A Nanobody Against a Transposase IS110-like N-terminal Domain

The target is the Transposase IS110-like N-terminal domain-containing protein, and the binder is a nanobody of 121 residues; residues are numbered sequentially along each chain.

Target sequence: MKYVGIDVHKKMCQAAVLDEDGELLDQIRFLNEKEEIKDFAMKLLTFRDDVKAVVESTGNLWIQIHDILEKFGFEVSLSNPGKTRLIAEAKNKTDKVDAKILARLLRADMLFTCYVPGEEIRNRREFLRHRLNLVKMRTMVKNRIHSLLDKYTLRSPHNSWTKKWVA

Starting nanobody: QVQLQESGGGLVQAGGSLRLSCAASGRTIRNFVMGWYRQAPGKERELVATIIIDDEPFYADSVRGRFTIARDNAKNTVYLQMNSLNPEDTAVYYCNAPRAASRDGEKRNYWGQGTQVTVSS

Co-folded model of the target and the binder:
């Protein structure tokens, strides 16, 4: 079993690879871009052992690397930054969490991880949120039109949004 | 409980072609990462080609442009078409399903028994 901690930033990723005895085997820096992440995934496939990986980042910077590594068949967890910092402060006497600390905590089974819905589910949720926002905007526009019509006493006896009235 | 069986190896002259097949049983390979590795005598096993979940292929530099990996989900089989073979391609070729999910949901690394490819000069 190899343990991989991945610290994701806007432009760069840093990874640390530990063996099952906790010895540092490699440290890899690469750009947070599709082709560089694919090259990193190919390096992980060269290990004969199973690989366990964890990613930490701020905001949504983890999405691209997570989704690419998942397509390569790797099981990738997303660490909780707040809880991971608390554990790192208690165990390593530091408030800085880097790729090596992530890998060590992953190996020790000391991480709290976040649920990550699959890419399709995430895309469907985003689409539904956007659709709900558009419905909300439509309602606000309708209410504004009704308010203007009431002010000038132009209210139709039909539904104001029907084609009959507006035409 | 994934089982992988390679076939299609043999002896071929330099410049020739072979097509390796890896028949999978026990589970469909549709959503699996599948790969071909090779091991020459006295050397470490090395990655040759992989095909990921969305069927995008990746190749080692030594085989790029000469080898093609493809998946046939209807036959539950992965192929490695090897063209322009040279003696350095002589090795045992292994089919691999890294981190394939078993029926109990646990991901496991499955290997075939291997097929010998020998390229004579």
């Amino acid at each position: 079993m190899k343990y991989v901690g991945i610290d994701v930033h806007k432009k760069m990723c840093q990874a640390a690879v530990l063996d099952e005895d906790g010895e540092l085997l490699d440290q890899i820096r690469f750009l947070n871009e599709k082709e560089e992440i694919k090259d990193f995934a190919m390096k992980l496939l060269t290990f004969r052992d199973d690989v366990k990986a964890v990613v930490e980042s701020t905001g949504n910077l983890w999405i691209q690397i997570h989704d690419i590594l998942e397509k390569f068949g790797f099981e990738v967890s997303l660490s909780n930054p707040g809880k991971t910092r608390l554990i790192a402060e208690a165990k390593n006497k530091t408030d800085k969490v880097d790729a090596k600390i992530l890998a060590r905590l992953l190996r020790a089974d000391m991480l709290f991880t976040c649920y990550v819905p699959g890419e399709e589910i995430r895309n469907r949720r985003e689409f539904l949120r956007h659709r709900l926002n558009l419905v909300k905007m439509r309602t606000m526009v309708k209410n504004r039109i009704h308010s203007l019509l009431d002010k000038y006493t132009l209210r139709s006896p039909h539904n104001s949004w029907t084609k009959k009235w507006v035409a | 409980q994934v089982q992988l069986q390679e076939s299609g190896g043999g002896l071929v002259q330099a410049g020739g072609s072979l097509r390796l097949s890896c028949a999978a049983s026990g589970r469909t390979i549709r959503n699996f990462v599948m790969g071909w590795y090779r091991q020459a005598p006295g050397k470490e096993r090395e990655l040759v080609a992989t095909i990921i979940i969305d069927d995008e292929p990746f190749y080692a530099d030594s085989v790029r442009g000469r080898f093609t990996i493809a998946r046939d989900n209807a036959k539950n089989t992965v192929y490695l078409q090897m063209n322009s073979l040279n003696p350095e391609d002589t090795a045992v070729y292994y089919c691999n399903a890294p981190r394939a999910a078993s029926r109990d949901g646990e991901k496991r690394n499955y290997w075939g028994q291997g097929t010998q490819v020998t390229v004579s000069s």

Every structure, contact and ranking described here comes from a structure prediction model; no assay has tested any of them.

The first round makes two neighbouring mutations in CDR2, I to Q at position 52 and I to H at position 53. The double mutant ranks far lower in the prediction, and the starting nanobody remains the working design. There, the binder's I52 packs against K71 and F72 of the target, while I53 lies against K71 and shares a backbone-to-backbone H-bond with it. With Q52 and H53, the model no longer places this region reliably, so the new contacts cannot be read. Nor can the damage be assigned to one mutation or the other.

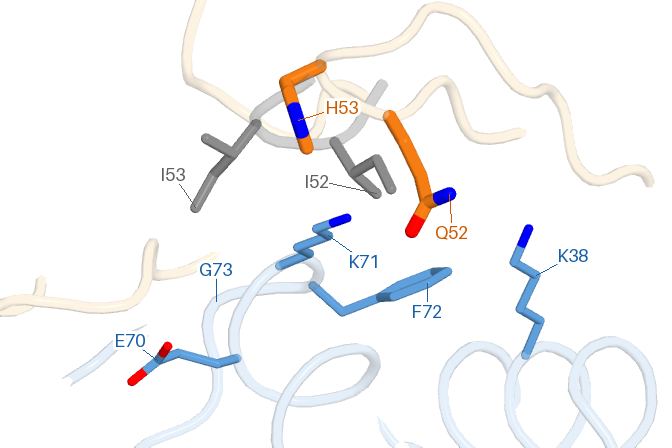
Close-up of I to Q at position 52 and I to H at position 53, with the old side chains in gray, the new ones in orange, and target residues K38, E70, K71, F72 and G73 in blue. The close-ups each come from a single predicted structure, whose polar contacts are dashed; the description keeps to bonds found in a majority of the models.

The next round tests T to W at position 50, also in CDR2. The mutant comes out far behind in the prediction and is set aside. In the working design, T50 is a small side chain resting on the target's L45. W is aromatic and far larger, and the model finds no dependable placement for it. A likely reason is size: a space that suits T may not admit W.

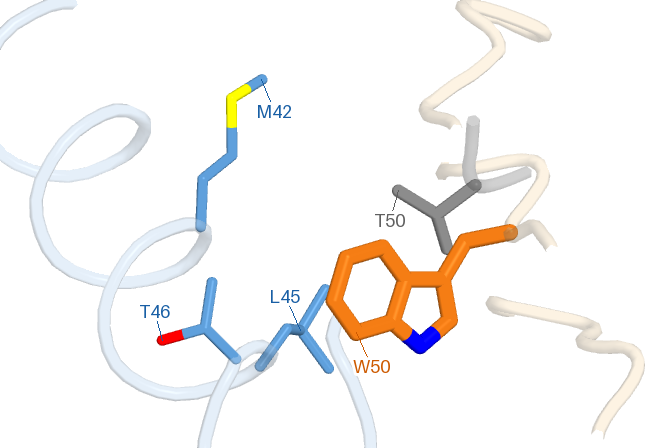
Close-up of T to W at position 50, with target residues M42, L45 and T46.

Now F becomes E at position 58, near the end of CDR2. The mutant ranks lower in the prediction, so F58 stays. F58 spreads its aromatic ring over the target's K38, M42 and F72. E58 still touches M42 and F72, and it gains a salt bridge with K38, yet the design is predicted to be weaker. The inference is that a charged side chain is a poor substitute for an aromatic one beside M42 and F72, and that the new salt bridge does not make up the difference. The binder's E56 already pairs with K38 in any case.

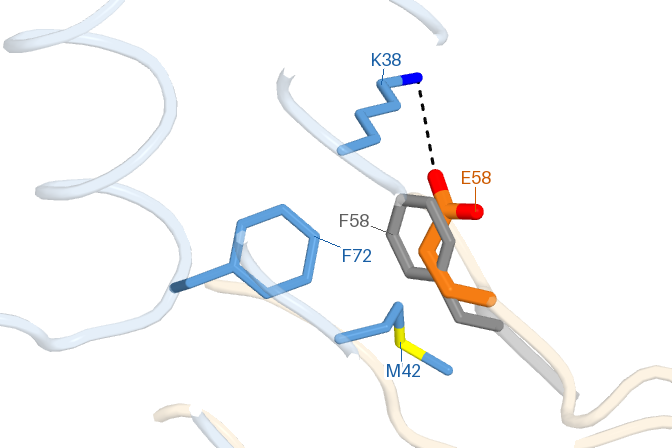
Close-up of F to E at position 58, with target residues K38, M42 and F72.

Position 58 changes again in the following round, F to W, together with Y to G at position 59. The pair falls far behind in the prediction, and the working design is unchanged. F58 has the contacts just described, whereas Y59 only grazes the target's M42. Neither new residue is placed with confidence. W keeps the aromatic character but is bulkier than F, which may be too much here; G59 changes at the same time, so the round cannot settle the point.

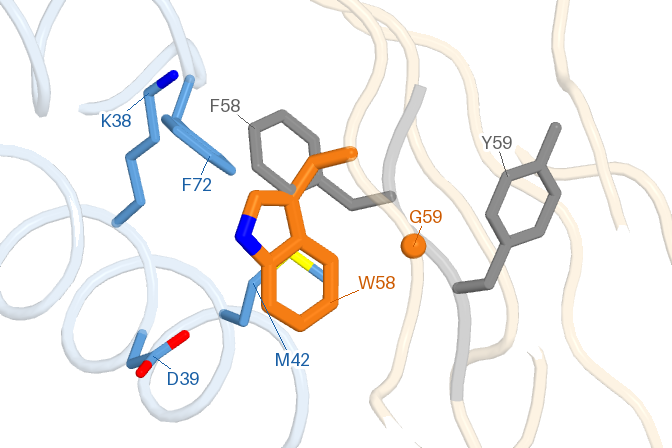
Close-up of F to W at position 58 and Y to G at position 59, with target residues K38, D39, M42 and F72.

The same F to W mutation at position 58 is then paired with I to L at position 52. This combination also ranks far lower in the prediction and is not carried forward. Both original side chains lie against the target's F72, with I52 also on K71 and F58 also on K38 and M42. The model gives no trustworthy position for L52 or W58. W58 has now fared badly with two different partners, which is suggestive, but it has never been tried alone.

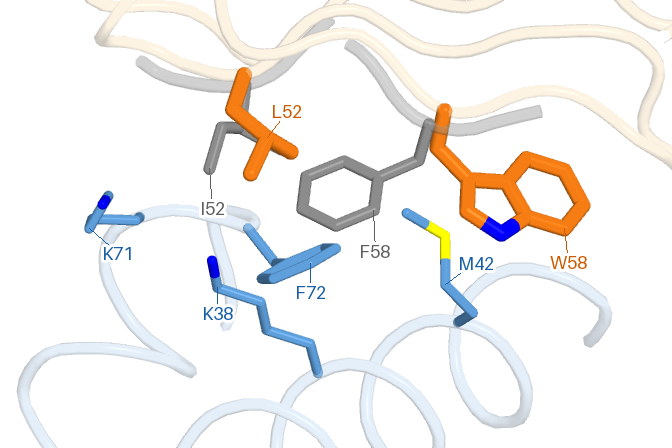
Close-up of F to W at position 58 and I to L at position 52, with target residues K38, M42, K71 and F72.

A single mutation follows, Y to R at position 59. The prediction puts it level with the working design, which is therefore kept. Y59 has only a slight contact with the target's M42, and R59 has much the same. Swapping an aromatic side chain for a long, positively charged one matters little here, probably because the residue sits at the margin of the interface.

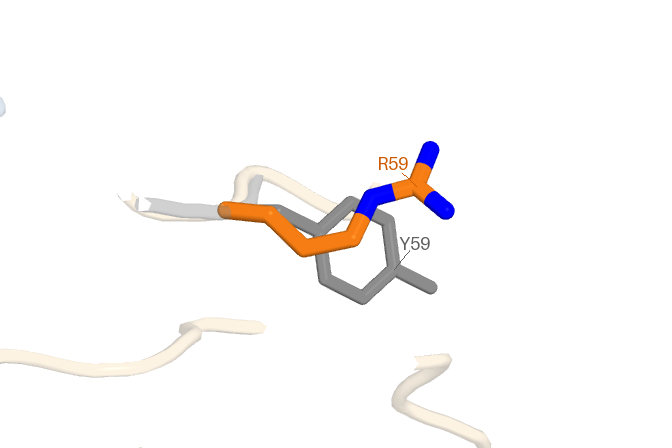
Close-up of Y to R at position 59, where no target residue is close enough to be drawn.

Position 59 changes once more, Y to T, alongside E to D at position 56. The double mutant comes out behind in the prediction, and the working design stands. E56 forms a salt bridge with the target's K38. D carries the same negative charge on a side chain one carbon shorter, and D56 merely comes near K38, with no salt bridge. T59 keeps the faint contact with M42. Elsewhere, the side chain of the binder's N109 loses its H-bond to the backbone of the target's R48. The shorter reach of D is a plausible cause of the lower ranking, though the mutations were not separated.

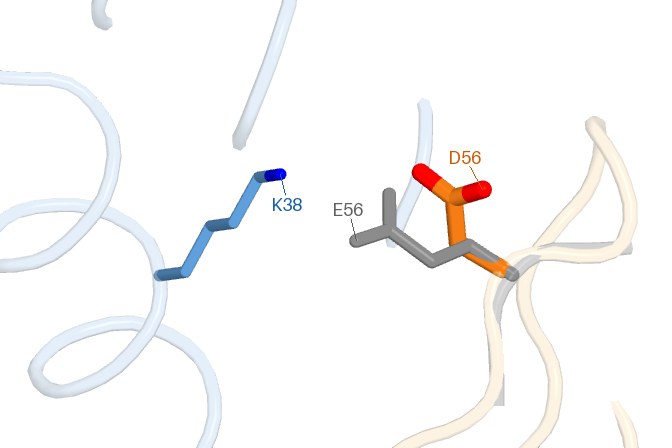
Close-up of E to D at position 56, with target residue K38.

Next come I to L at position 52 and R to Y at position 99, the latter in CDR3. Together they rank lower in the prediction, and neither is kept. In the working design, R99 forms a salt bridge with the target's E75, and I52 has its usual place on K71 and F72. Neither replacement is confidently positioned. Y has no positive charge to offer E75, which may contribute to the loss, but L52 could be equally responsible.

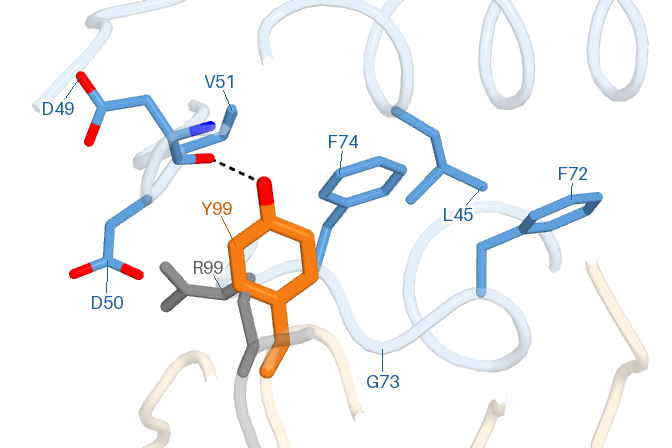
Close-up of R to Y at position 99, with target residues L45, D49, D50, V51, F72, G73 and F74.

Position 52 is then tested by itself, I to Y. The mutant is far behind in the prediction, and I52 is retained. This time nothing else has changed, so the drop belongs to this mutation. I52 is a compact side chain against K71 and F72 of the target; Y is longer, with an aromatic ring, and the model cannot place it reliably. Its size is the likeliest objection.

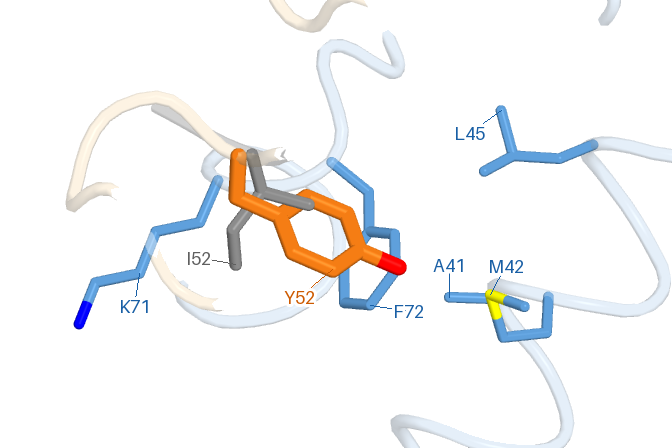
Close-up of I to Y at position 52, laid onto the earlier design's pose, with target residues A41, M42, L45, K71 and F72.

Attention moves to CDR1, with V to A at position 33. The mutant ranks far higher in the prediction and becomes the working design. V33 packs on the target's F72, and so does the smaller A33. What changes is nearby: the binder's T50, previously on L45, now reaches F72 as well. The N109 H-bond to the backbone of R48 disappears, but the design is still predicted to be much stronger. Because this mutation is alone, the gain is its own. A reasonable inference is that trimming the side chain lets the neighbouring residues settle more closely around F72.

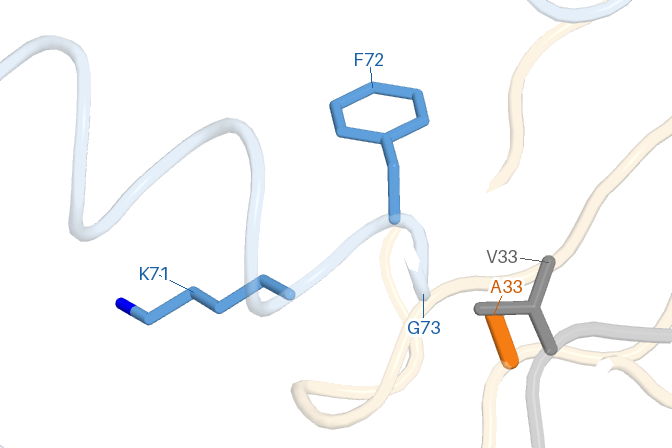
Close-up of V to A at position 33, with target residues K71, F72 and G73.

With A33 in place, the next round combines I to V at position 52 and E to Y at position 56. The pair ranks far lower in the prediction, and the working design is unchanged. I52 packs on the target's K71 and F72, and E56 holds its salt bridge with K38. Neither new side chain has a reliable position. Y cannot replace the negative charge that E56 presents to K38, a likely part of the problem. V52 is only a slightly trimmed I, but its own effect remains unknown.

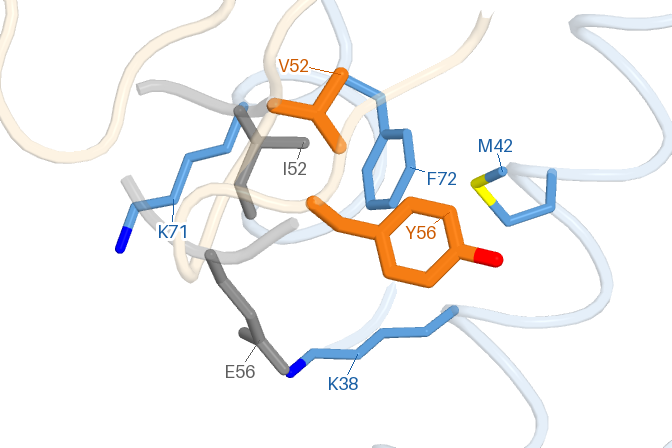
Close-up of I to V at position 52 and E to Y at position 56, with target residues K38, M42, K71 and F72.

The following round sets A to H at position 33 beside I to K at position 53. The outcome is a large drop in the predicted ranking, and both are discarded. H33 actually gains contacts: it touches F72 and G73 of the target, and its side chain H-bonds to the backbone of F72. But T50 no longer packs on F72, and K53 is left with only a loose contact to K71, without the backbone H-bond that I53 made. Placing one positive charge beside another is a probable handicap at position 53, though H33 may share the blame.

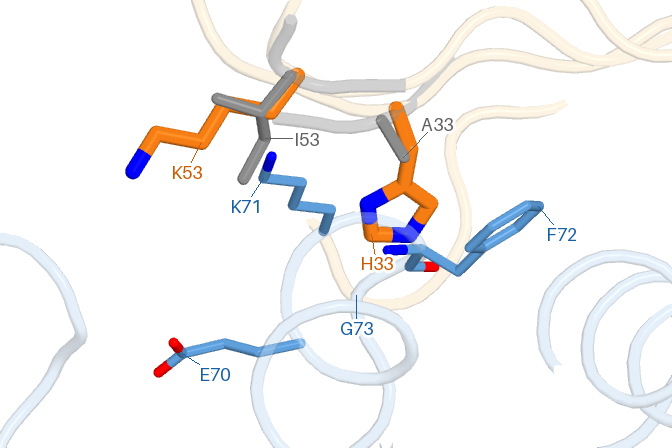
Close-up of A to H at position 33 and I to K at position 53, with target residues E70, K71, F72 and G73.

Position 33 is varied again, A to T, together with A to P at position 100 in CDR3. This design also comes out far behind in the prediction, so A33 and A100 stay. T33 still packs on the target's F72, and its side chain adds an H-bond to the backbone of K71. P100 comes close to G73 and F74, where A100 had no steady contact. Once more T50 loses its packing on F72, as it did with H33. A larger side chain at position 33 may be what displaces it, but P100 prevents a firm conclusion.

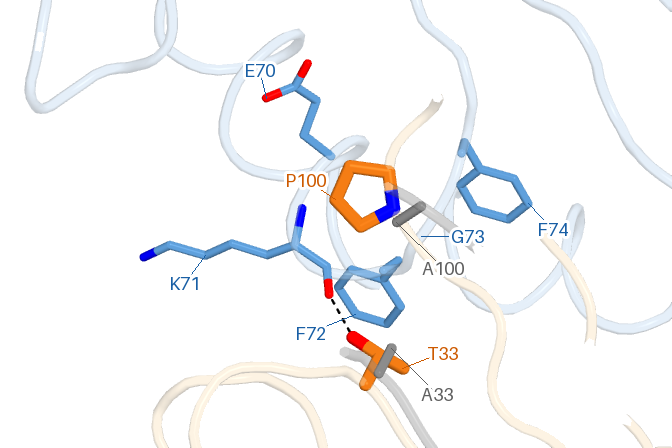
Close-up of A to T at position 33 and A to P at position 100, with target residues E70, K71, F72, G73 and F74.

I to L at position 52 returns, now with R to K at position 103. The result ranks far lower in the prediction and is rejected. L52 is confidently placed this time and packs on the target's K71 and F72, just as I52 does. The visible loss is next door, where I53 gives up its backbone H-bond with K71. R103 has no steady contact with the target, nor does K103, and both are positively charged. Suspicion therefore falls on L52, whose differently branched side chain may disturb its neighbour, but the round does not prove it.

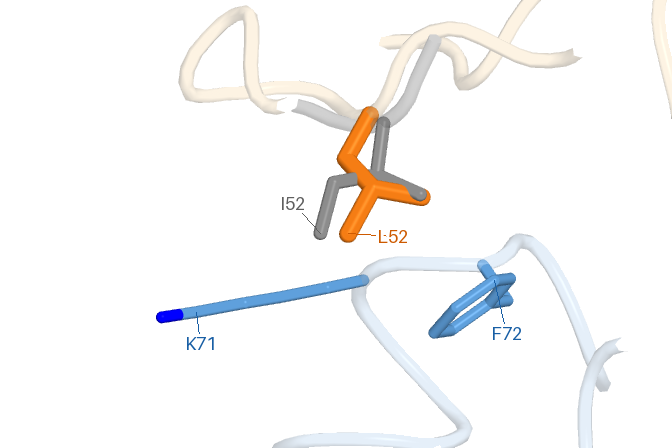
Close-up of I to L at position 52, with target residues K71 and F72.

Two CDR3 mutations come next, P to R at position 98 and N to P at position 109. The pair comes out ahead in the prediction and is carried into the working design. P98 only brushes F72 and G73 of the target; R98 packs on L45, G73 and F74. N109 had an H-bond with D50, which P109 replaces with packing. The binder's A100 now packs on E70 and forms a backbone-to-backbone H-bond with G73, while the binder's E44 loses its salt bridge with R48. The longer reach of R probably helps, but the credit cannot be divided between the two.

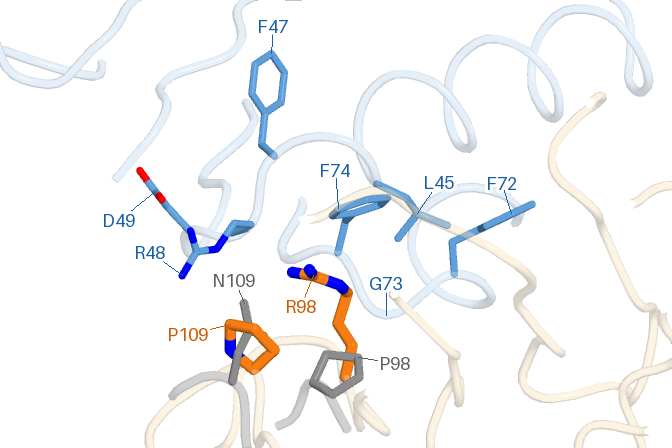
Close-up of P to R at position 98 and N to P at position 109, with target residues L45, F47, R48, D49, F72, G73 and F74.

Then I becomes T at position 52 and R becomes N at position 108. The double mutant ranks higher in the prediction, and it replaces the working design. T52 still packs on the target's K71 and F72. R108 packs on D50, whereas N108 has only light contact with D49, D50 and G73. The gains lie in the binder's framework: Y37 packs on the target's R48, E44 recovers its salt bridge with R48, and the backbone of R45 H-bonds to R48. The contacts do not show which mutation brings this about.

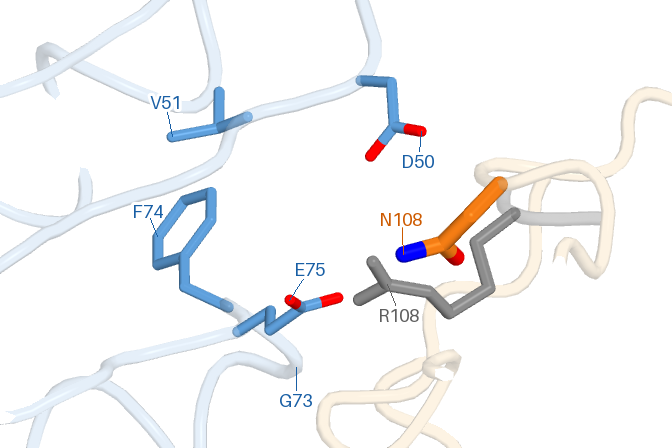
Close-up of R to N at position 108, with target residues D50, V51, G73, F74 and E75.

The last round pairs R to I at position 99 with D to P at position 104, both in CDR3. The prediction shows no meaningful difference, so the working design stays as it is. R99 no longer has the salt bridge with E75 seen in the starting nanobody; it only skims the target's G73, and I99 does the same. Position 104 has no steady contact before or after. With so little at stake in either place, a flat result is unsurprising.

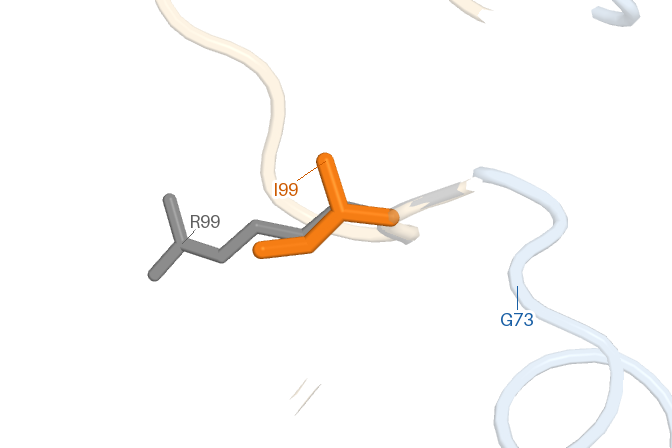
Close-up of R to I at position 99, with target residue G73.

The best design overall is therefore the one with A33, T52, R98, N108 and P109. It is predicted to be far stronger than the starting nanobody, and the model is confident of its interface.

Final nanobody: QVQLQESGGGLVQAGGSLRLSCAASGRTIRNFAMGWYRQAPGKERELVATITIDDEPFYADSVRGRFTIARDNAKNTVYLQMNSLNPEDTAVYYCNARRAASRDGEKNPYWGQGTQVTVSS

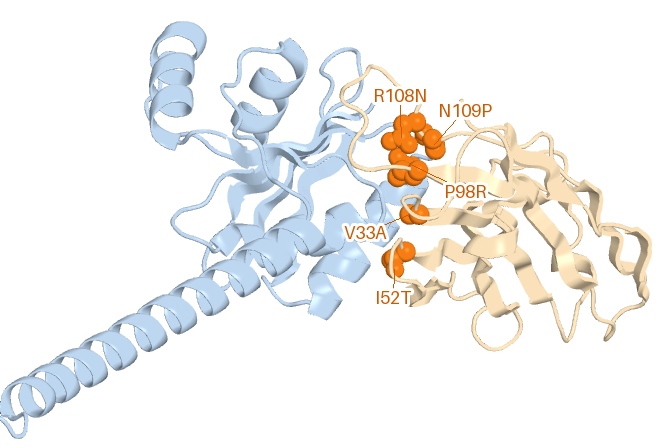
The whole final complex, with the target in pale blue, the binder in pale orange, and the side chains that differ from the start shown as orange spheres.

For this target, the predictions favor a binder that closes around F72 with side chains of the right size. Position 33 should be small: A is much better than V, and H and T both fall far behind, though each came with a second mutation. Position 50 should also stay small, since T touches L45 and F72 while W fails on its own. Position 58 calls for F, which covers K38, M42 and F72. E is worse there, and W does badly in both of its combinations.

Position 52 is sensitive. Y fails alone, and L, V and Q fail in company; T succeeds, but only alongside N108 and in an already altered design. Position 53 is best left as I, which packs on K71 and bonds to it through the backbone; H and K both appear in designs that rank far lower.

Charge matters at the edges. The predictions favor E at position 56, long enough to reach K38, over the shorter D or the uncharged Y, with the caution that both were tested beside other mutations. D54 pairs with K71 and E44 with R48 in the final model, so negative charge is a sensible choice at those positions, though neither was varied. In CDR3, R98 reaches L45, G73 and F74 and H-bonds to the backbone of D49, while P109 packs on D49; they arrived together and are best kept together.

Positions 59, 99 and 104 offer little to gain in the final design's setting or near it: R59 changes nothing, nor do I99 and P104 as a pair. What the predictions advise against is bulk around F72, positive charge facing K71, and the loss of negative charge near K38. They also show that an added H-bond or salt bridge is no guarantee of a better design if the packing around it suffers.